# Designing a minibinder against a DUF4279 domain-containing protein

The target is a DUF4279 domain-containing protein from Erysipelotrichaceae.

Target sequence: MEDSGICSLIIKGENLNFKKIEKVIGIESTQKFEKGKIVSKVIGKIEFDLIRFDIKVDKGESPNNALNKLADTLLESKDFLKKNKDVYDIYLNCYIQSDYAQVNYVISSEVIKKISLLDLNLKISLLSWGGAELD

Starting binder: SNLKGFTPDQKEFAEFLRKHPSFAMEIAIDNVEDPKLLLRIGRYFRKLLDGEDVSDDQYREIYDTFAEIRNQ

The two are predicted to dock like this:
Amino acid sequence: MEDSGICSLIIKGENLNFKKIEKVIGIESTQKFEKGKIVSKVIGKIEFDLIRFDIKVDKGESPNNALNKLADTLLESKDFLKKNKDVYDIYLNCYIQSDYAQVNYVISSEVIKKISLLDLNLKISLLSWGGAELD
Amino acid sequence: SNLKGFTPDQKEFAEFLRKHPSFAMEIAIDNVEDPKLLLRIGRYFRKLLDGEDVSDDQYREIYDTFAEIRNQ
């Protein structure tokens, strides 16, 4: 059992032009939702347009590699992202799940510089079982 | 998992989890305050994020968790 996860660009807002965003980013989105979609009673109505671009962190791989790949993809569109971050909620997300109590990763200075050039917040979410057998 | 005996809303939610596990997991991370509950359903989300299915009982547990969040 090993660490895995997902790194993402997330854009939330009103009246998102999904096709324009995909064209500017240069890849197809992983998920997109229109405002007003009813998912189920327990989630209710989606209150915003959402588009997200996910890069999987394969088991045993570093989140740094996924963040680097994501940052390289996004640098070509940094002006679009910077222009729209006051209108839309735009951020990077790094989710890691682990079976170990101690989780250590290096985010390289090079990846940090690329993320800084994008001028986006990075949300880090870590869910660790701590070696527990929960099941 | 074939979702036999699920209500229409439970089926719709399970299909949502299959298609959009990362979005659903973010909602859970942001809203589930019980760390033991989050760890339990997190293992189900781990499978879904890997493209695997979960059992009907596991879908019900996630559904019930989200219903509890909704009711506050």

Every structure and every binding effect described here is computed, not measured.

1. The first variant carries Glu26 to Ala, on helix 2 of the binder. Predicted binding is unchanged, so the starting design remains the parent. In the parent, Glu26 forms a salt bridge with the target's Arg52. Ala26 has no charge to offer and only just reaches that residue. Asp9, on helix 1, also loses its contact with target Ser40. The likely inference is that this salt bridge adds little to the computed binding.

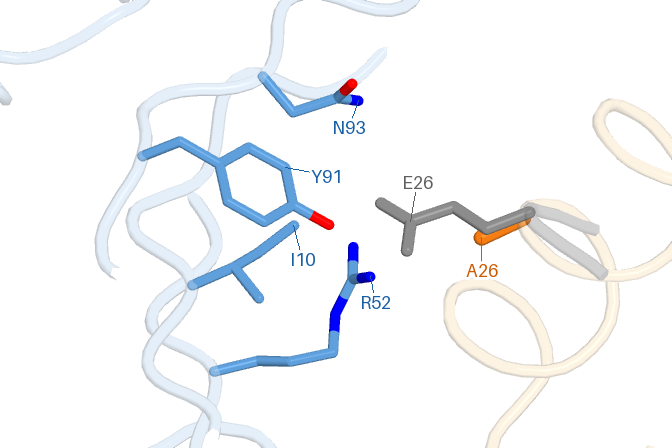
Close-up of Glu26 to Ala, with the old side chain in gray, the new one in orange and target residues Ile10, Arg52, Tyr91 and Asn93 in blue. Dashes in these pictures mark polar contacts in a single prediction; the discussion ignores those that don't recur across predictions.

2. Next come two mutations on helix 1, Asp9 to Ala and Leu17 to Ala. Together they leave the score about where it was, and the parent is kept. Asp9 touches Ser40 and Lys41 of the target and hydrogen-bonds to the backbone of Lys41; Ala9 does none of this. Leu17 has no lasting target contact before or after. Binder Glu12 now reaches Ser40 and hydrogen-bonds to the Lys41 backbone, which may make up for the loss of Asp9.

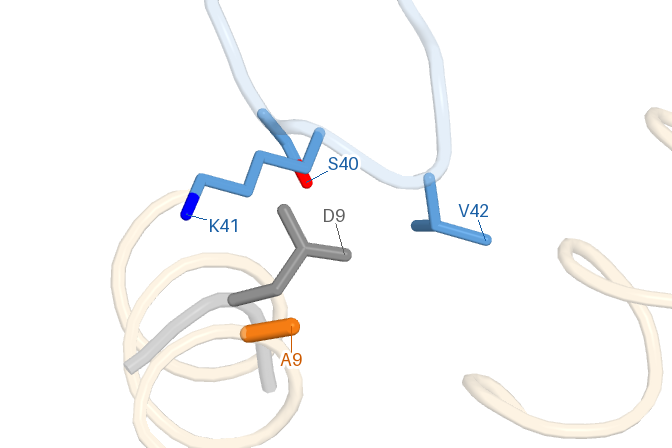
Close-up of Asp9 to Ala, with target residues Ser40, Lys41 and Val42.

3. Phe66 to Lys changes a helix 4 residue that faces the target's Val42 and Ile43. The variant is inferior by the score, and the parent stands. Phe66 rests against both of those nonpolar side chains, whereas Lys66 keeps only Val42. Elsewhere, Phe16 of the binder lets go of target Phe33, although Ile27 gains a contact with Ile43. A charged side chain is probably a poorer match than an aromatic ring for this greasy patch.

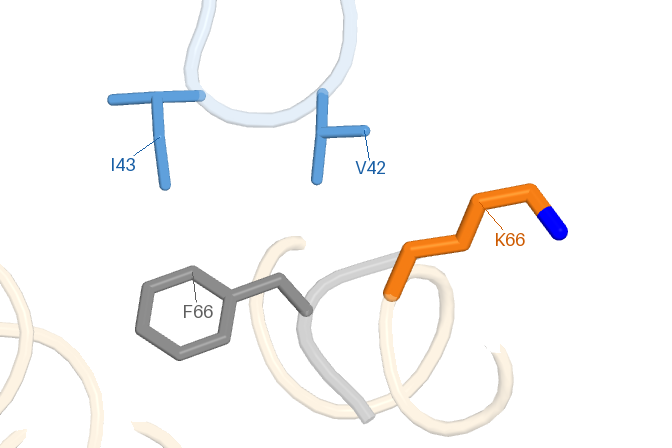
Close-up of Phe66 to Lys, with target residues Val42 and Ile43.

4. This variant pairs Glu26 to Asp on helix 2 with Ala67 to Lys on helix 4. It is superior by the score and becomes the new parent. Asp26 keeps the salt bridge with target Arg52. Ala67 sits near Val42 without a firm contact, while Lys67 lies against it. Asp9 gains a salt bridge with target Lys41, and Glu12 takes over the hydrogen bond to that residue's backbone. The added contact from Lys67 may contribute, but with two mutations made at once, neither can be given the credit.

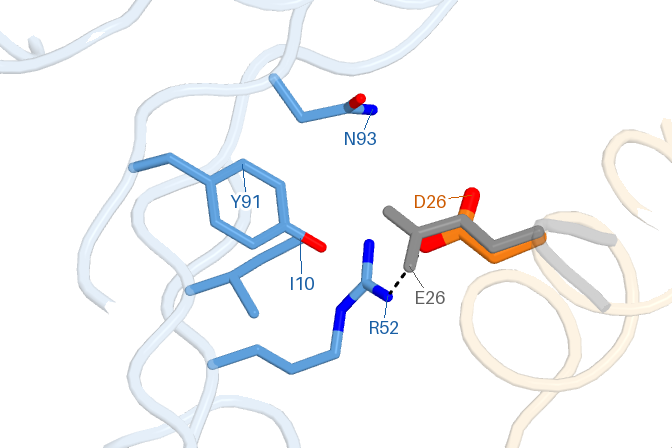
Close-up of Glu26 to Asp, with target residues Ile10, Arg52, Tyr91 and Asn93.

5. Phe13 to Tyr, on helix 1, is combined with Arg43 to Lys, on helix 3. The pair is predicted to weaken binding, and the parent is retained. Tyr13 still covers the target's Val42 and Ile43, just as Phe13 does. Arg43 only grazes Gly131 in the parent, and Lys43 actually gains a contact with Trp129. The contacts therefore do not explain the decline, and nothing here shows which mutation is responsible.

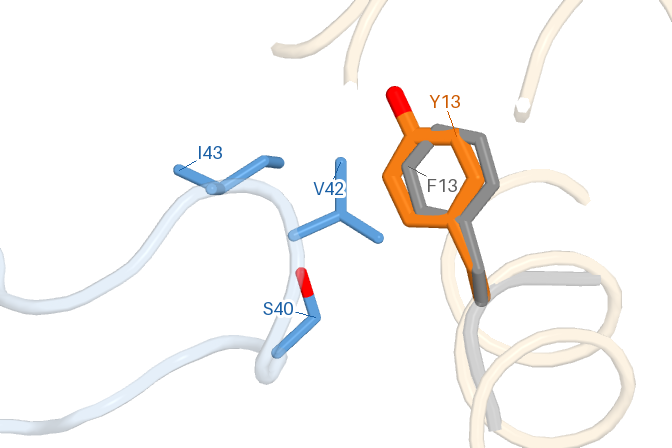
Close-up of Phe13 to Tyr, with target residues Ser40, Val42 and Ile43.

6. His20 to Thr falls in the loop between helices 1 and 2. The modelled interface deteriorates, so the parent does not change. His20 lies against Gln31 and Phe33 of the target; the smaller Thr20 keeps Gln31 but loses Phe33. Two polar links also disappear: Ser22 to Gln31, and Asp50 to Lys56. A reasonable inference is that the aromatic ring of His suits Phe33 better than Thr does.

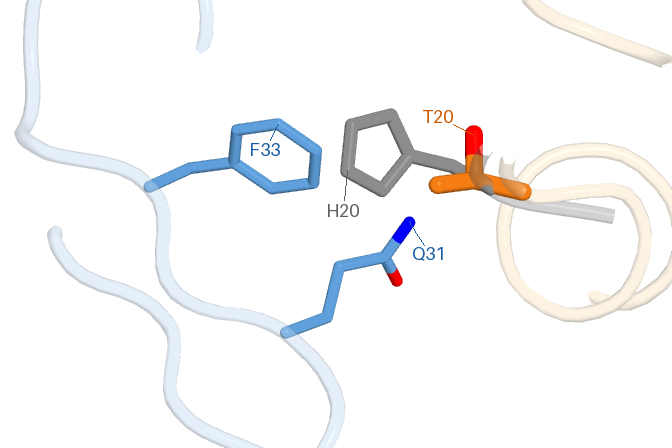
Close-up of His20 to Thr, with target residues Gln31 and Phe33.

7. Leu39 to Ile, on helix 3, exchanges one nonpolar side chain for another of the same size. The mutation is computed to be favorable, and the variant carrying it is the new parent. Leu39 touches both Leu127 and Trp129 of the target, while Ile39 holds on to Trp129 alone. Phe16, on helix 1, picks up a contact with Ser40. Since the mutated residue loses a neighbor, the contacts give no clear reason for the gain.

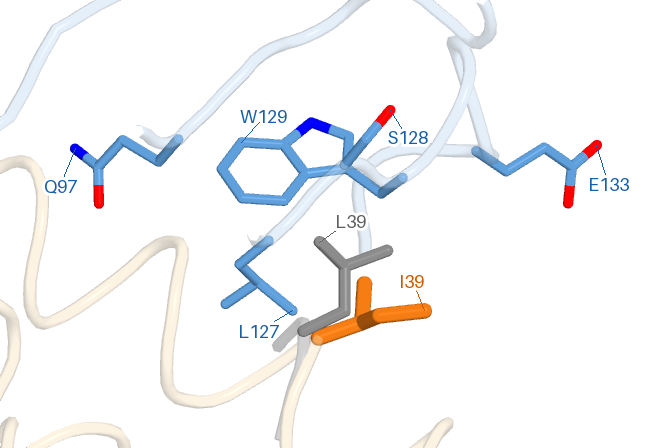
Close-up of Leu39 to Ile, with target residues Gln97, Leu127, Ser128, Trp129 and Glu133.

8. Asp26 to Glu restores the original residue at this helix 2 position, now alongside Lys67 and Ile39. Predicted binding is reduced, and the parent keeps Asp26. Glu26 retains the salt bridge with target Arg52, adds another with the target's Lys12 and hydrogen-bonds to Tyr91. Phe16 loses Ser40. More polar contacts thus accompany a poorer result, which the contacts leave unexplained. The comparison does isolate the residue: in this background, the shorter acid is preferred.

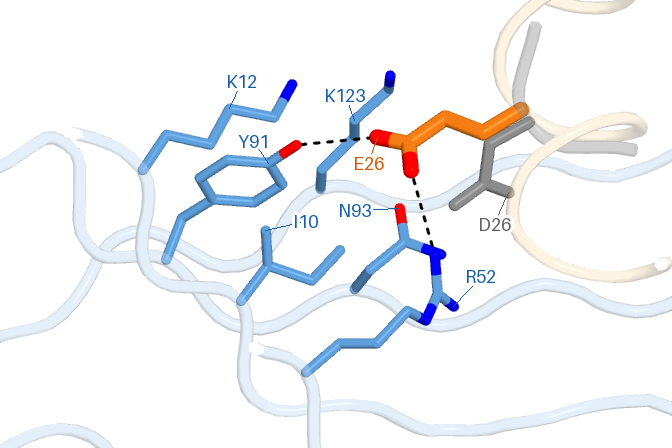
Close-up of Asp26 to Glu, with target residues Ile10, Lys12, Arg52, Tyr91, Asn93 and Lys123.

9. Phe23 to Leu on helix 2 is tested together with Leu49 to Ala on helix 3. Predicted binding is greatly reduced, and the parent carries on. Phe23 spans Phe33, Ile46 and Leu50 of the target, but Leu23 keeps only Phe33. Leu49 rests on Ile6, and Ala49 has no lasting contact. Binder Phe16 also leaves Phe33. Loss of nonpolar contact is a likely cause, though the shares of the two mutations cannot be separated.

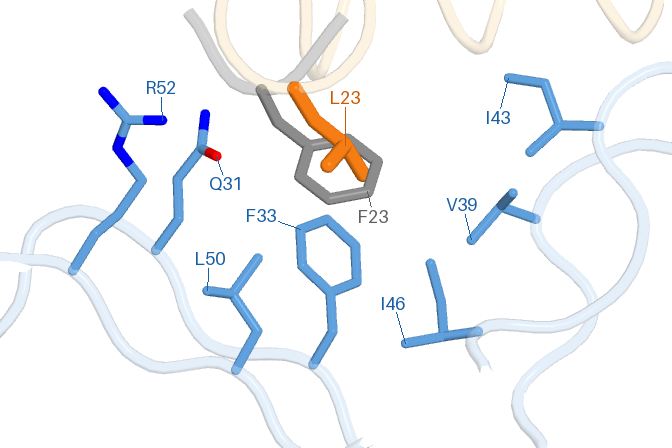
Close-up of Phe23 to Leu, with target residues Gln31, Phe33, Val39, Ile43, Ile46, Leu50 and Arg52.

10. Asp30 to Leu, on helix 2, is joined by Ile39 to Glu, on helix 3. The variant is far inferior by the score, leaving the parent in place. In the parent, Asp30 forms a salt bridge with target Lys123 and Ile39 lies against Trp129. For the variant, the model does not settle on a trustworthy placement, so its new contacts cannot be read. One mutation removes a charge that matches Lys123 and the other puts a charge beside Trp129; either or both could be to blame.

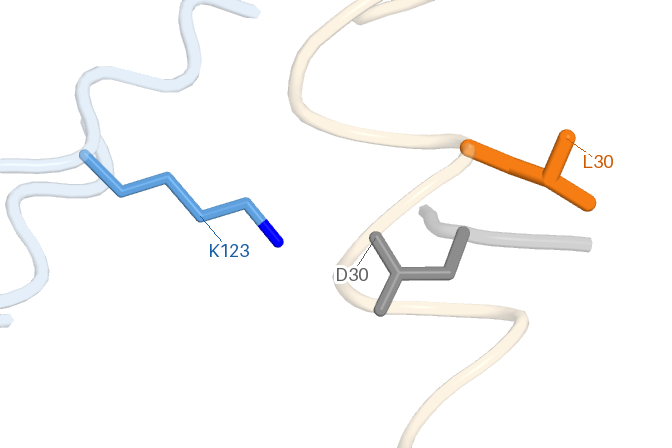
Close-up of Asp30 to Leu, with the variant laid onto the earlier design's pose and target residue Lys123 shown.

11. Glu68 to Arg reverses a charge on helix 4. Predicted binding is essentially unchanged, and the parent is not replaced. Neither Glu68 nor Arg68 has a lasting contact with the target. Nearby Phe66 loses its contact with Val42, without a visible cost in the score. The simplest inference is that this position lies too far from the target for its charge to matter much.

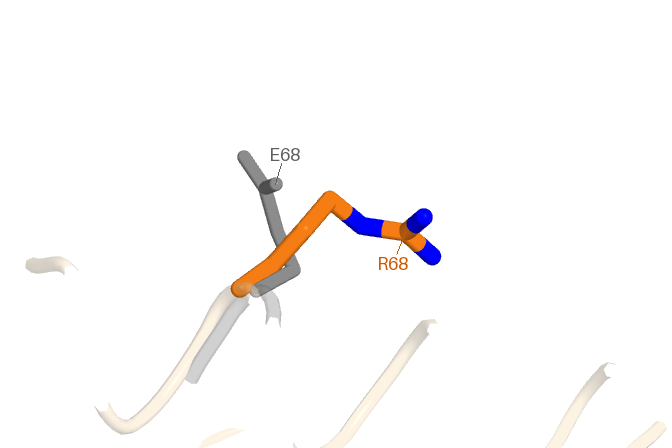
Close-up of Glu68 to Arg, where no target residue is close enough to be drawn.

12. Two helix 4 residues change here: Tyr63 to Ile and Arg70 to Ile. The double variant is predicted to bind less well, and the parent stays. Tyr63 covers target Val42, which Ile63 only brushes. Arg70 skims the stretch from Lys41 to Gly44, while Ile70 settles on Ile43. Phe66 loses Val42, and Ile27 loses Ile43. Weaker cover over Val42 may explain the result, but the effects of the two mutations remain entangled.

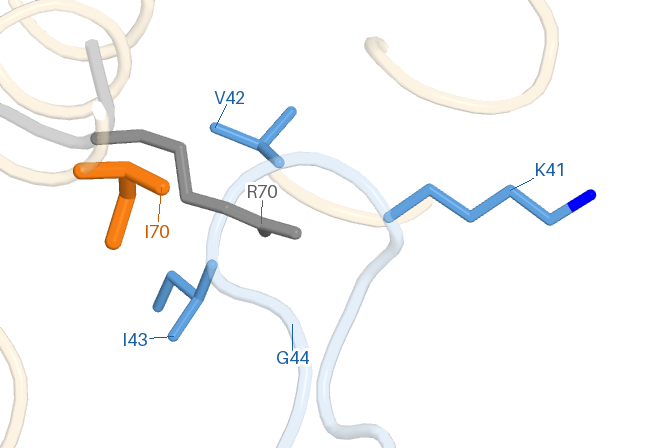
Close-up of Arg70 to Ile, with target residues Lys41, Val42, Ile43 and Gly44.

13. Ala14 to Val, on helix 1, is paired with Leu49 to Met, on helix 3. The modelled interface deteriorates badly, and the parent is kept. Position 14 has no lasting target contact with either residue. Leu49 rests on Ile6, whereas Met49 loses that contact and its backbone hydrogen-bonds to Lys56. Phe13 and Phe66 both lose Val42. The lost nonpolar contacts may matter, but this pair alone cannot divide the blame.

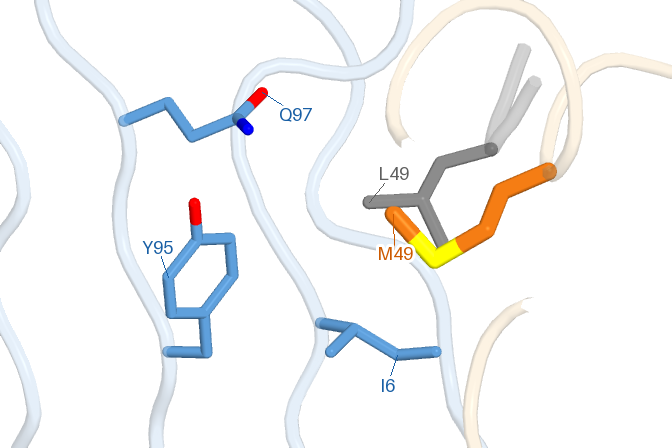
Close-up of Leu49 to Met, with target residues Ile6, Tyr95 and Gln97.

14. Leu49 to Met is now made alone, on the same parent. It is computed to be unfavorable, though less severely than the pair, and the parent survives. Met49 comes near Ile6 and Lys56 without the firm contact Leu49 makes with Ile6. Arg43 exchanges its contact with Trp129 for a salt bridge with Asp99, and Phe13 loses Val42. Met is nonpolar too, so polarity is not the issue; the weaker hold on Ile6 is a plausible reason.

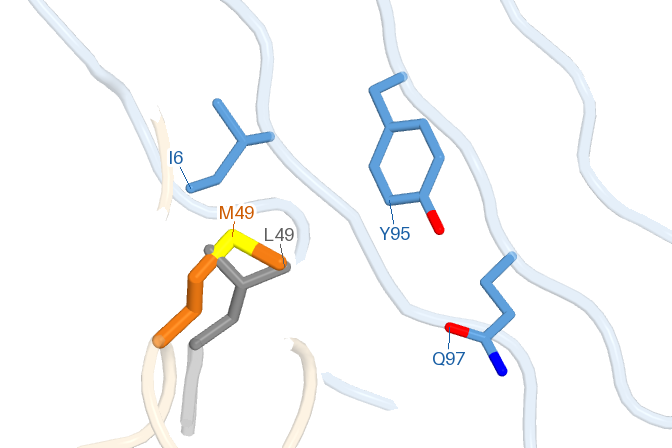
Close-up of Leu49 to Met as a single mutation, with target residues Ile6, Tyr95 and Gln97.

15. Phe6 to Leu lies in the loop before helix 1. The mutation is predicted to strengthen binding, and its variant becomes the parent. Neither Phe6 nor Leu6 has a lasting target contact, so any benefit must be indirect. Phe13 gains Ser40, and Leu49 gains Tyr95 while keeping Ile6. These shifts fit the improvement, but they do not show how a change at position 6 brings them about.

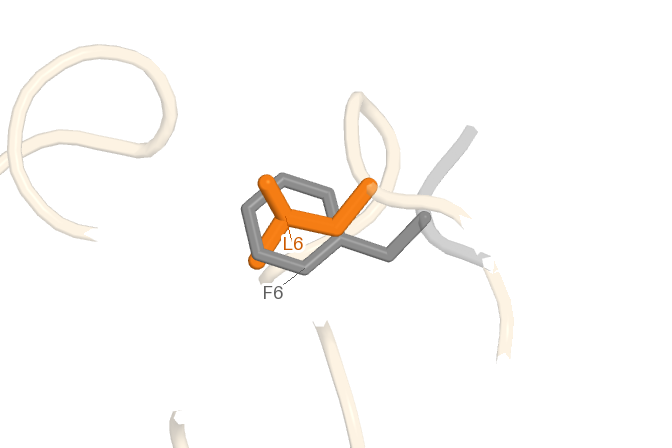
Close-up of Phe6 to Leu, where no target residue is close enough to be drawn.

16. Ala14 to Val returns as a single mutation, on the parent with Leu6. Predicted binding is reduced, and the parent holds. Val14, like Ala14, has no lasting target contact. Phe13 and Phe16 both lose Ser40, and Arg70 loses its hydrogen bond to the Val42 backbone. The larger side chain may disturb helix 1 indirectly, though the contacts cannot prove it.

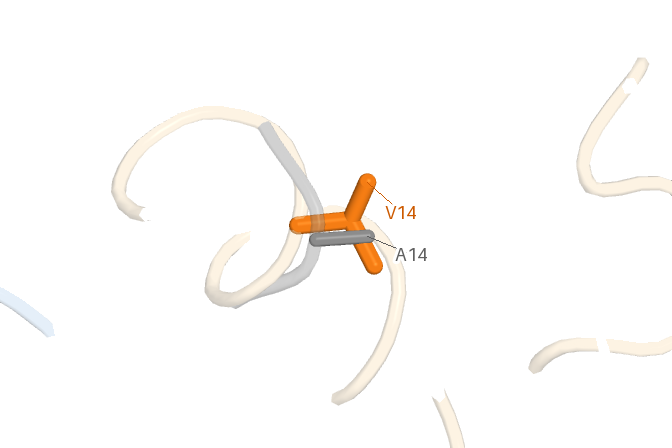
Close-up of Ala14 to Val, where no target residue is close enough to be drawn.

The overall best is the variant with Leu6, Asp26, Ile39 and Lys67, which is far superior by the score to the starting design.

Final binder: SNLKGLTPDQKEFAEFLRKHPSFAMDIAIDNVEDPKLLIRIGRYFRKLLDGEDVSDDQYREIYDTFKEIRNQ

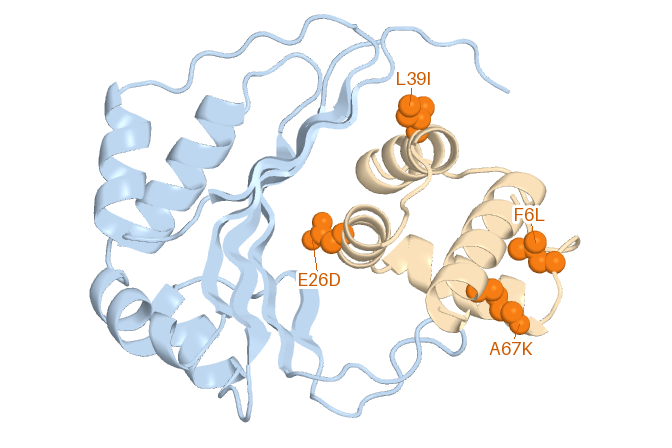
The whole final complex, with the target in pale blue, the binder in pale orange and the side chains that differ from the start as orange spheres.

What this target wants from a binder, as far as the predictions go, is a nonpolar surface framed by matched charges. Phe13, Phe16, Phe23 and Phe66 cover the patch formed by target Phe33, Val42, Ile43, Ile46 and Leu50. The predictions favor keeping position 66 aromatic rather than charged, and His over Thr at position 20, beside Phe33. Leu is preferred to Met at position 49, near Ile6 and Tyr95. At position 39, facing Trp129, Ile is preferred to Leu; Glu there fared very badly, but only alongside the loss of Asp30.

Among the charges, Asp26 pairs with Arg52 and Asp30 with Lys123. Asp outperforms Glu at position 26 in the later background, yet Ala matched Glu in the starting design, so a salt bridge there is no guarantee of gain. Lys67 appears in the best design, but its own effect was never isolated. Residues away from the target deserve care too: small Ala is favored at position 14 and Leu over Phe at position 6, while position 68 tolerates a reversed charge. The predictions advise against trimming the nonpolar contacts, and against assuming that more contacts mean better binding.